Nanobody design review for a Shewanellaceae STAS domain-containing protein

The target is a STAS domain-containing protein from Shewanellaceae: MAEFQNYNNYCKVTGRLARQDVVTLWPKQDTLLAAEVELMDLSALEFIDSSGIAFLFHLVEQQQQANKPLKLINPAEQLQPLIALYNLQTLFSEA

The starting nanobody, numbered sequentially along its chain, is: QVQLVESGGGLVQAGGSLRLSCAASGFISSVLAMHWYRQAPGKEREWVAAIFGGDDFAHYADSVKGRFTISRDNAKNTVYLQMNSLKPEDTAVYYCNVLGQPRGEYLRYYWGQGTQVTVSS

In silico complex, binder last:
């Protein structure tokens, strides 16, 4: 299951973010990111599926509605095929 | 061309039921997630329910849990919100929100225009 490690404006996500992990994390979603977090680092994410992608989009949208824009950075190599498959530019950059 | 068409809103007495529908078109495949949001007059838009991947992966805001049920028909790319035991506090414009990908486009959220639900006491 993915872990969210917060410090200052930075959150590192480790482990797995698959359907079963999202089911477990959803009730806790308000506790995953510290108030100051602006960047989510995905370099240590070992696995993700379409449910995990949908969860990341949900977190980004909730932060945007709270005027706390969240930027995802450093996608692991495992994410590269999914970035290509889904055109995930809106998750990772302004451009 | 992406279209989200909400329907099923209306006026209902407290304790009554309504079923909202949102038909999504213009996406290359089944969408990754569907949500309902609502906005009451003078208030910020709030999240109500989400459905991911299948019927057993649904989530609800505490204020509607046990009364509302979200579901989807993937063949029709349609999401539903069954609203039971309605209260005057449920009065709002309800918006469908879909995470999907049109041909040659980015995966992103799309919003419907909303449907009015009014619950009278």
């Amino acid at each position: 299951m993915a872990e969210f490690q917060n410090y200052n404006n930075y959150c590192k996500v480790t482990g797995r973010l698959a359907r079963q992990d999202v089911v477990t994390l959803w009730p806790k979603q308000d506790t995953l990111l510290a108030a100051e977090v602006e960047l989510m680092d995905l370099s240590a994410l070992e696995f993700i599926d379409s449910s995990g992608i949908a969860f990341l989009f949900h977190l980004v949208e909730q932060q945007q509605q709270a005027n706390k824009p969240l930027k995802l950075i450093n996608p692991a190599e495992q994410l590269q095929p999914l970035i290509a498959l889904y055109n995930l530019q809106t998750l990772f950059s302004e451009a | 061309q992406v279209q989200l068409v909400e329907s099923g809103g209306g006026l209902v007495q407290a304790g009554g039921s309504l079923r909202l529908s949102c038909a999504a078109s213009g996406f290359i495949s089944s969408v990754l997630a569907m949500h309902w949001y609502r906005q009451a007059p003078g208030k910020e838009r709030e999240w109500v329910a989400a459905i991911f991947g299948g019927d057993d992966f649904a989530h609800y805001a505490d204020s509607v849990k046990g009364r509302f049920t979200i579901s989807r028909d993937n063949a029709k790319n349609t999401v539903y919100l069954q609203m039971n035991s309605l209260k005057p506090e449920d009065t709002a414009v309800y918006y469908c929100n879909v995470l999907g990908q049109p041909r040659g486009e980015y995966l992103r959220y799309y919003w419907g225009q909303g449907t009015q639900v009014t619950v009278s006491s």

All structures and binding outcomes here are computed predictions, and none has been measured in an experiment.

Predicted affinity following the mutation of L to V at position 107, in the binder's CDR3, turns out far lower than that of the starting design. L107 rests against target F57, Y86 and L88, while its backbone hydrogen bonds to target Y86, N87 and T90. Valine is shorter and branches next to the backbone, so it may fall short of this hydrophobic patch, though the variant has no reliable bound structure to confirm it. The starting design remains the running best.

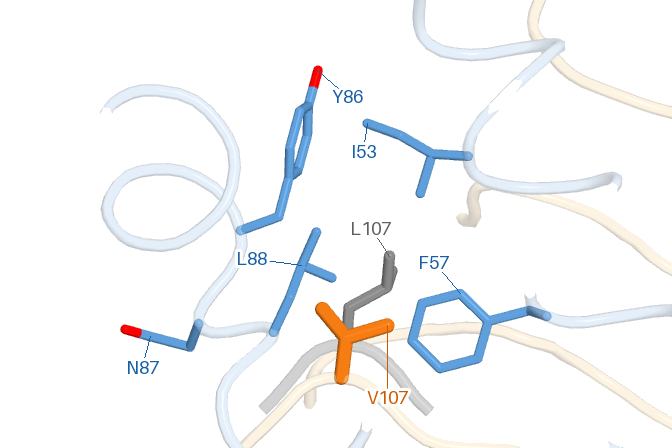
L to V at position 107 beside target F57, Y86 and L88, with the old side chain in gray, the new one in orange and target residues in blue. Each close-up shows one of several predicted models, with close polar atoms joined by dashes; some don't hold up in repeat predictions, and the text doesn't count them.

The variant with L to M at position 32, in CDR1, is predicted to bind worse than the running best. Methionine touches the same target residues as leucine, S50, I53 and Y86, but binder Q101 loses its contact with Y86. The longer, more flexible side chain may unsettle the packing around that tyrosine. L32 is kept.

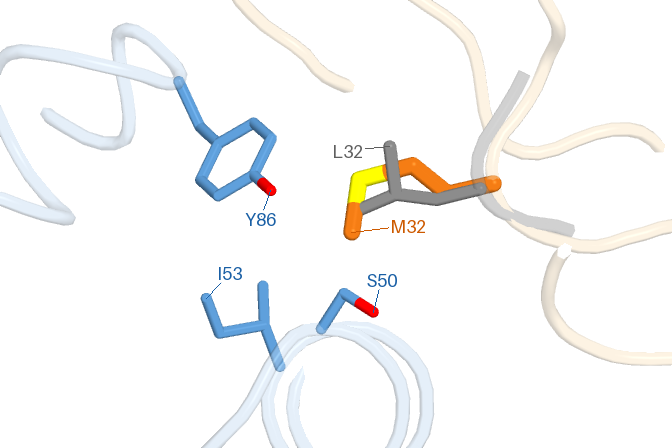
L to M at position 32, with target S50, I53 and Y86.

Changing L to W at position 107 brings a large predicted loss in complex formation and is not carried forward. Leucine's fit against target F57, Y86 and L88 gives way to an uncertain placement of the binder. Tryptophan is hydrophobic too, but its bulk may push the loop away from its backbone hydrogen bond partners.

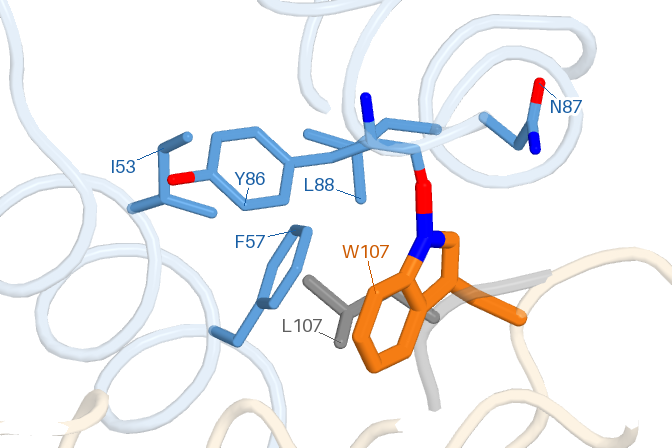
L to W at position 107, with target I53, F57, Y86, N87 and L88.

If the binder is mutated from L to Y at position 107, it is expected to bind far less strongly. No dependable complex emerges. Tyrosine would bring a rigid ring and a polar hydroxyl to the largely nonpolar surface that leucine covers, and either could spoil the fit. The running best is unchanged.

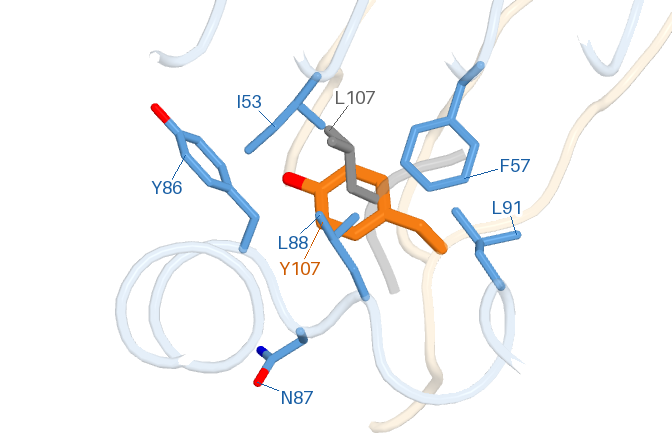
L to Y at position 107, with target F57, Y86, L88 and L91.

Modelling L to G at position 32 suggests much poorer binding, so leucine stays. Glycine leaves no side chain to meet target S50, I53 and Y86, and the variant cannot be placed on the target with confidence. Lost packing and a looser CDR1 backbone are both plausible causes.

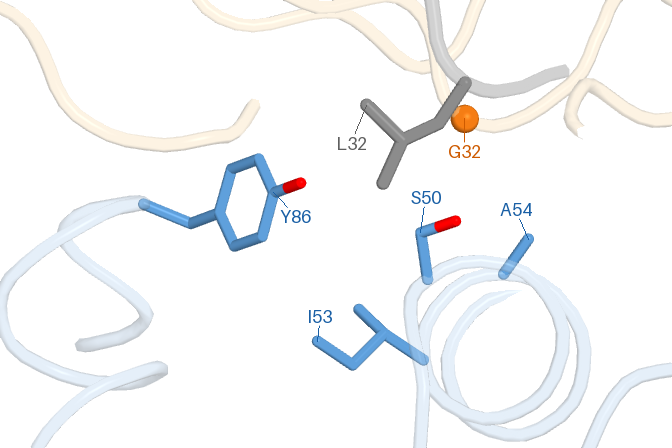
L to G at position 32, laid onto the earlier design's pose, with target S50, I53, A54 and Y86.

Against the running best, the variant with D to R at position 56, in CDR2, ranks far lower for predicted binding. D56 forms a salt bridge with target R19, whereas the variant finds no convincing binding position. Reversing the charge likely turns an attraction into a repulsion between arginines. D56 is retained.

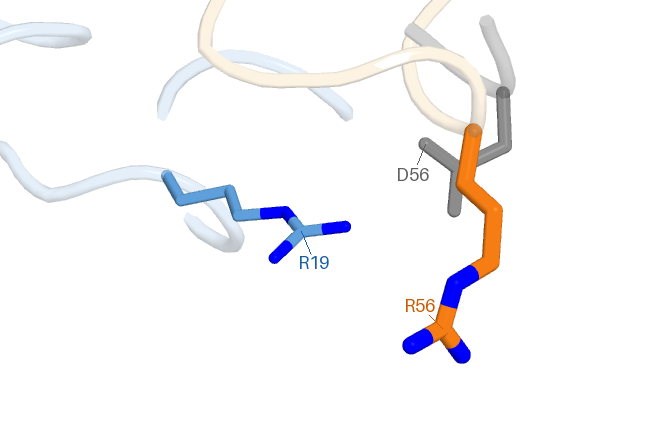
D to R at position 56, with target R19.

Computed affinity after L to Y at position 99, in CDR3, comes out far lower, and the mutation is dropped. L99 lies against A54 and F57 on a target helix. The variant's contacts are too uncertain to read, but a tyrosine ring probably needs more room than exists between the binder and that helix.

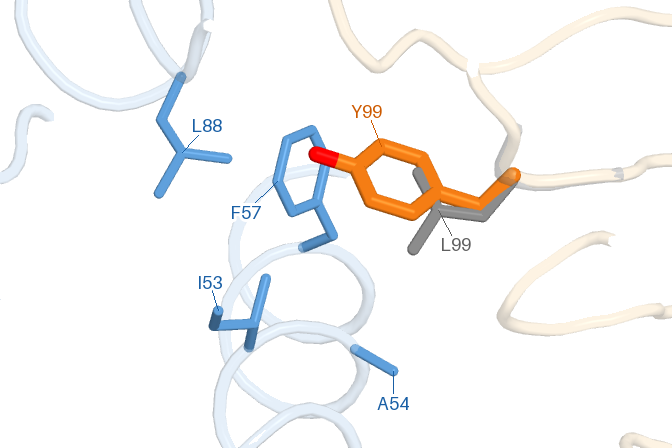
L to Y at position 99, laid onto the earlier design's pose, with target I53, A54 and F57.

The variant with L to F at position 107 is predicted to bind far worse, again without a trustworthy bound structure. Phenylalanine has no hydroxyl, so polarity alone is unlikely to explain the tyrosine result here. With valine and the aromatic residues all disfavored, the patch at target F57, Y86 and L88 appears to select for the length and shape of leucine, which stays.

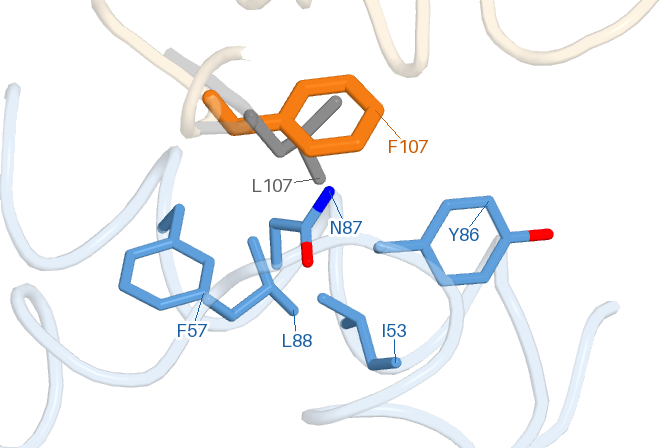
L to F at position 107, with target I53, F57, Y86, N87 and L88.

Changing F to Y at position 57, in the binder's CDR2, makes little predicted difference to complex formation. The ring keeps its contact with target V23 and trades V22 for R19. Elsewhere, binder H35, Y37 and H59 gain packing against target W26, Q62 and V23, respectively, while binder L32 leaves target S50 and binder E105 loses its backbone hydrogen bond to target N87. These shifts may roughly cancel, and the running best keeps phenylalanine.

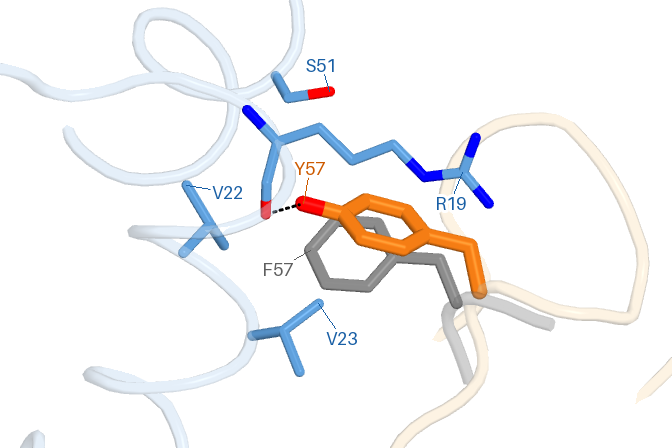
F to Y at binder position 57, with target R19, V22, V23 and S51.

If L is changed to F at position 99, the binder is expected to hold the target far less strongly. Leucine's contacts with target A54 and F57 are replaced by no well-defined arrangement. Since phenylalanine fares like tyrosine, the ring itself is the likelier problem. L99 remains.

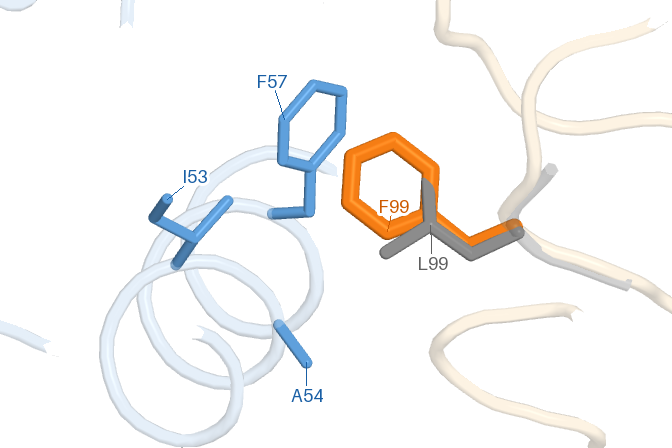
L to F at position 99, laid onto the earlier design's pose, with target I53, A54 and F57.

Modelling Y to T at position 109, in CDR3, suggests roughly unchanged binding. Tyrosine leans on target F57 and E61, which the smaller threonine only grazes. Binder W111, in the framework, picks up a contact with E61 and may make up the difference. The mutation is not adopted.

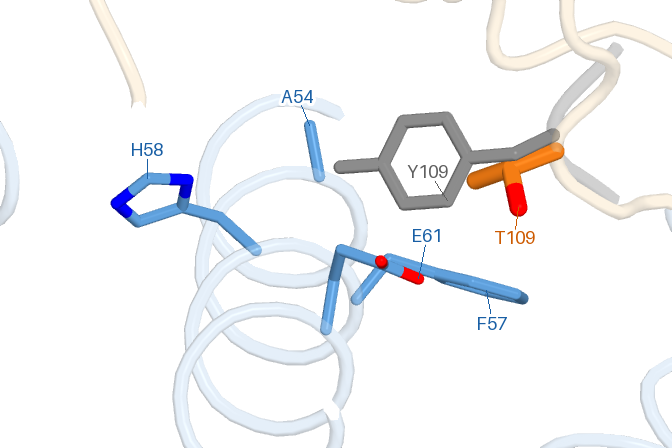
Y to T at position 109, with target A54, F57, H58 and E61.

Compared with the running best, the variant with H to S at position 35, in CDR1, ranks about equally for predicted binding. Histidine touches target H58, while serine makes no consistent contact with the target. Binder W47 now meets H58 instead, which suggests that a neighbor can cover for a small residue here. The running best retains H35.

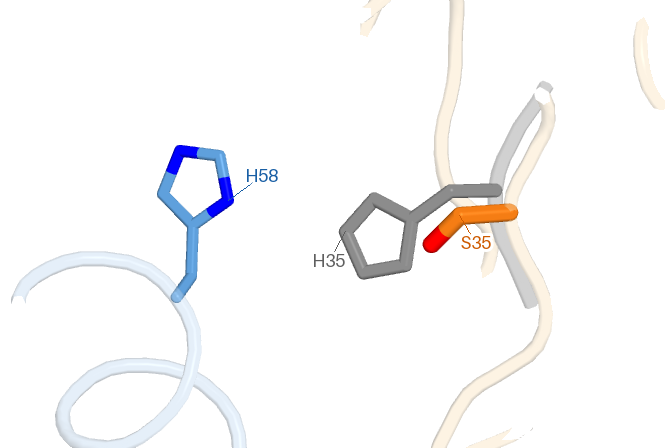
H to S at position 35, with target H58.

Predicted affinity following Y to P at position 106, in CDR3, turns out higher, and this variant becomes the running best. Tyrosine touches target N87, Q89 and T90. Proline keeps only N87, and the backbone hydrogen bond from binder E105 to N87 disappears, so the contacts do not explain the gain. One possibility is that proline, whose ring restricts the backbone, holds the loop in a shape that presents the adjacent L107 to the target.

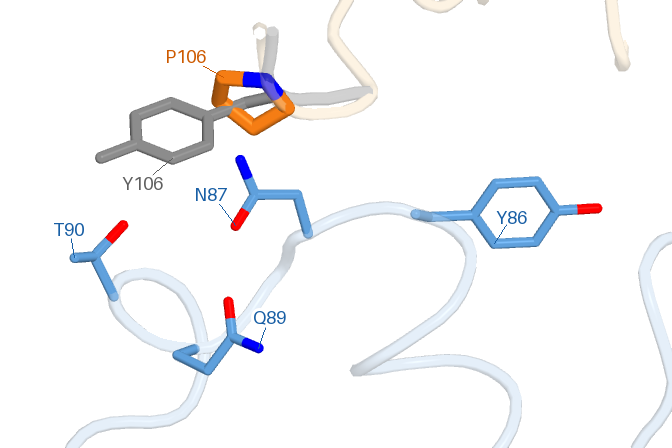
Y to P at position 106, with target Y86, N87, Q89 and T90.

The variant with F to I at position 52, in CDR2, is predicted to bind better than the running best, and I52 is carried forward alongside P106. In the design it replaces, F52 contacts target V22, W26, S51, A54 and F55. Isoleucine keeps just W26 and S51, while binder H35 gains a contact with W26 and binder Y109 stops packing against target H58. The smaller hydrophobic side chain may let the binder settle more comfortably around W26, though the contacts alone do not establish this.

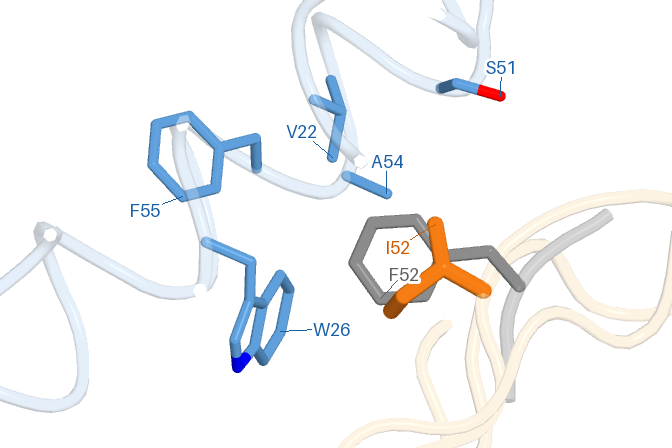
F to I at position 52, with target V22, W26, S51, A54 and F55.

Changing L to I at position 99 causes a large computed loss in complex formation, so the running best stands. Leucine sits against target A54 and F57, but its isomer yields no reliable complex. Size cannot be the whole story at this position. Taken with the aromatic variants, the result points to a closely fitted site where even moving a branch toward the backbone is costly.

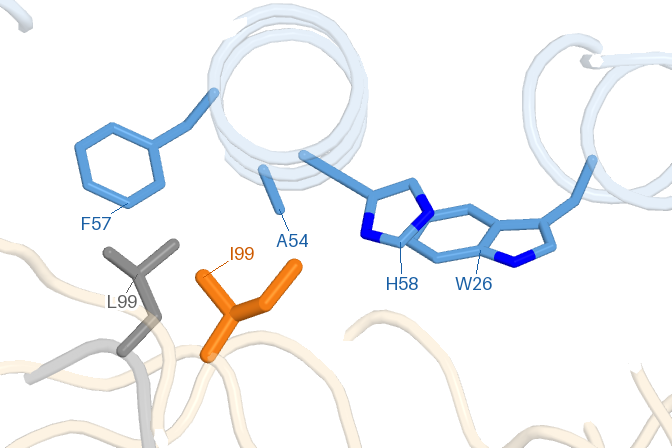
L to I at position 99, with target W26, A54, F57 and H58.

If the binder is mutated from Y to F at position 109, it is expected to bind more strongly, and this variant becomes the running best. The ring still rests on target F57 and E61, but tyrosine's hydrogen bond to the backbone of target H58 is gone. That bond may not repay the cost of taking the hydroxyl out of water. This reading also fits the neutral threonine variant, made on an earlier design, which would have shed that cost along with the useful ring packing.

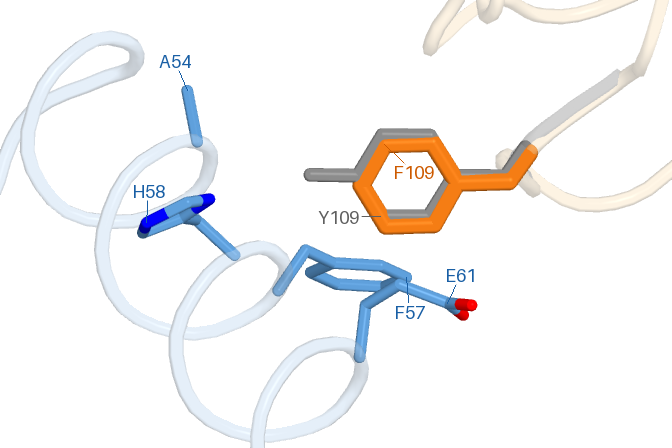
Y to F at position 109, with target A54, F57, H58 and E61.

The best design overall combines Y to P at position 106, F to I at position 52 and Y to F at position 109. It has a confidently modelled interface and is predicted to bind far better than the starting nanobody. Its sequence is: QVQLVESGGGLVQAGGSLRLSCAASGFISSVLAMHWYRQAPGKEREWVAAIIGGDDFAHYADSVKGRFTISRDNAKNTVYLQMNSLKPEDTAVYYCNVLGQPRGEPLRFYWGQGTQVTVSS

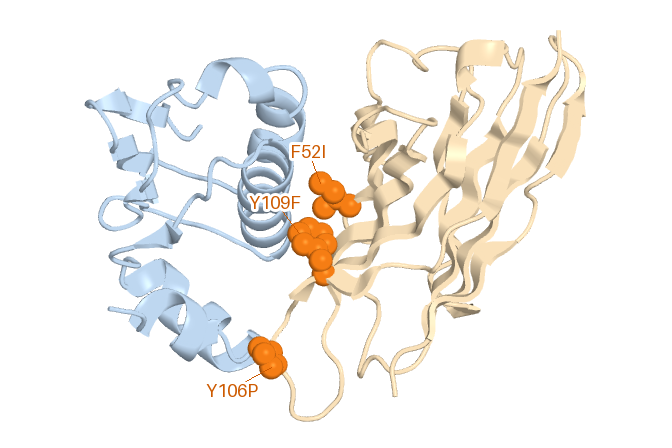
The whole final complex, with the target in pale blue, the binder in pale orange and the side chains that differ from the start as orange spheres.

For this target, the predictions favor a binder that fits leucines closely against the surface around target A54, F57 and Y86. Binder L99 covers A54 and F57, L107 covers F57 and Y86 while pairing its backbone with that of Y86, and L32 meets S50 and Y86. Every replacement tried at these positions lowers predicted binding. The ones to avoid are aromatic rings and side chains branched next to the backbone at 99 and 107, and glycine or, less severely, methionine at 32. Arginine at binder position 56, near target R19, is also strongly disfavored. Aspartate is the safer choice there, although its salt bridge is not among the final design's contacts.

Around target W26, the final model places binder H35, W47, A50, I52 and H59, and the predictions prefer the compact isoleucine to phenylalanine at 52. They tolerate serine at binder position 35 and tyrosine at binder position 57 without clear benefit. In CDR3, they favor proline at 106, next to the essential leucine, and an aromatic ring without a hydroxyl at 109, lying against target F57 and E61.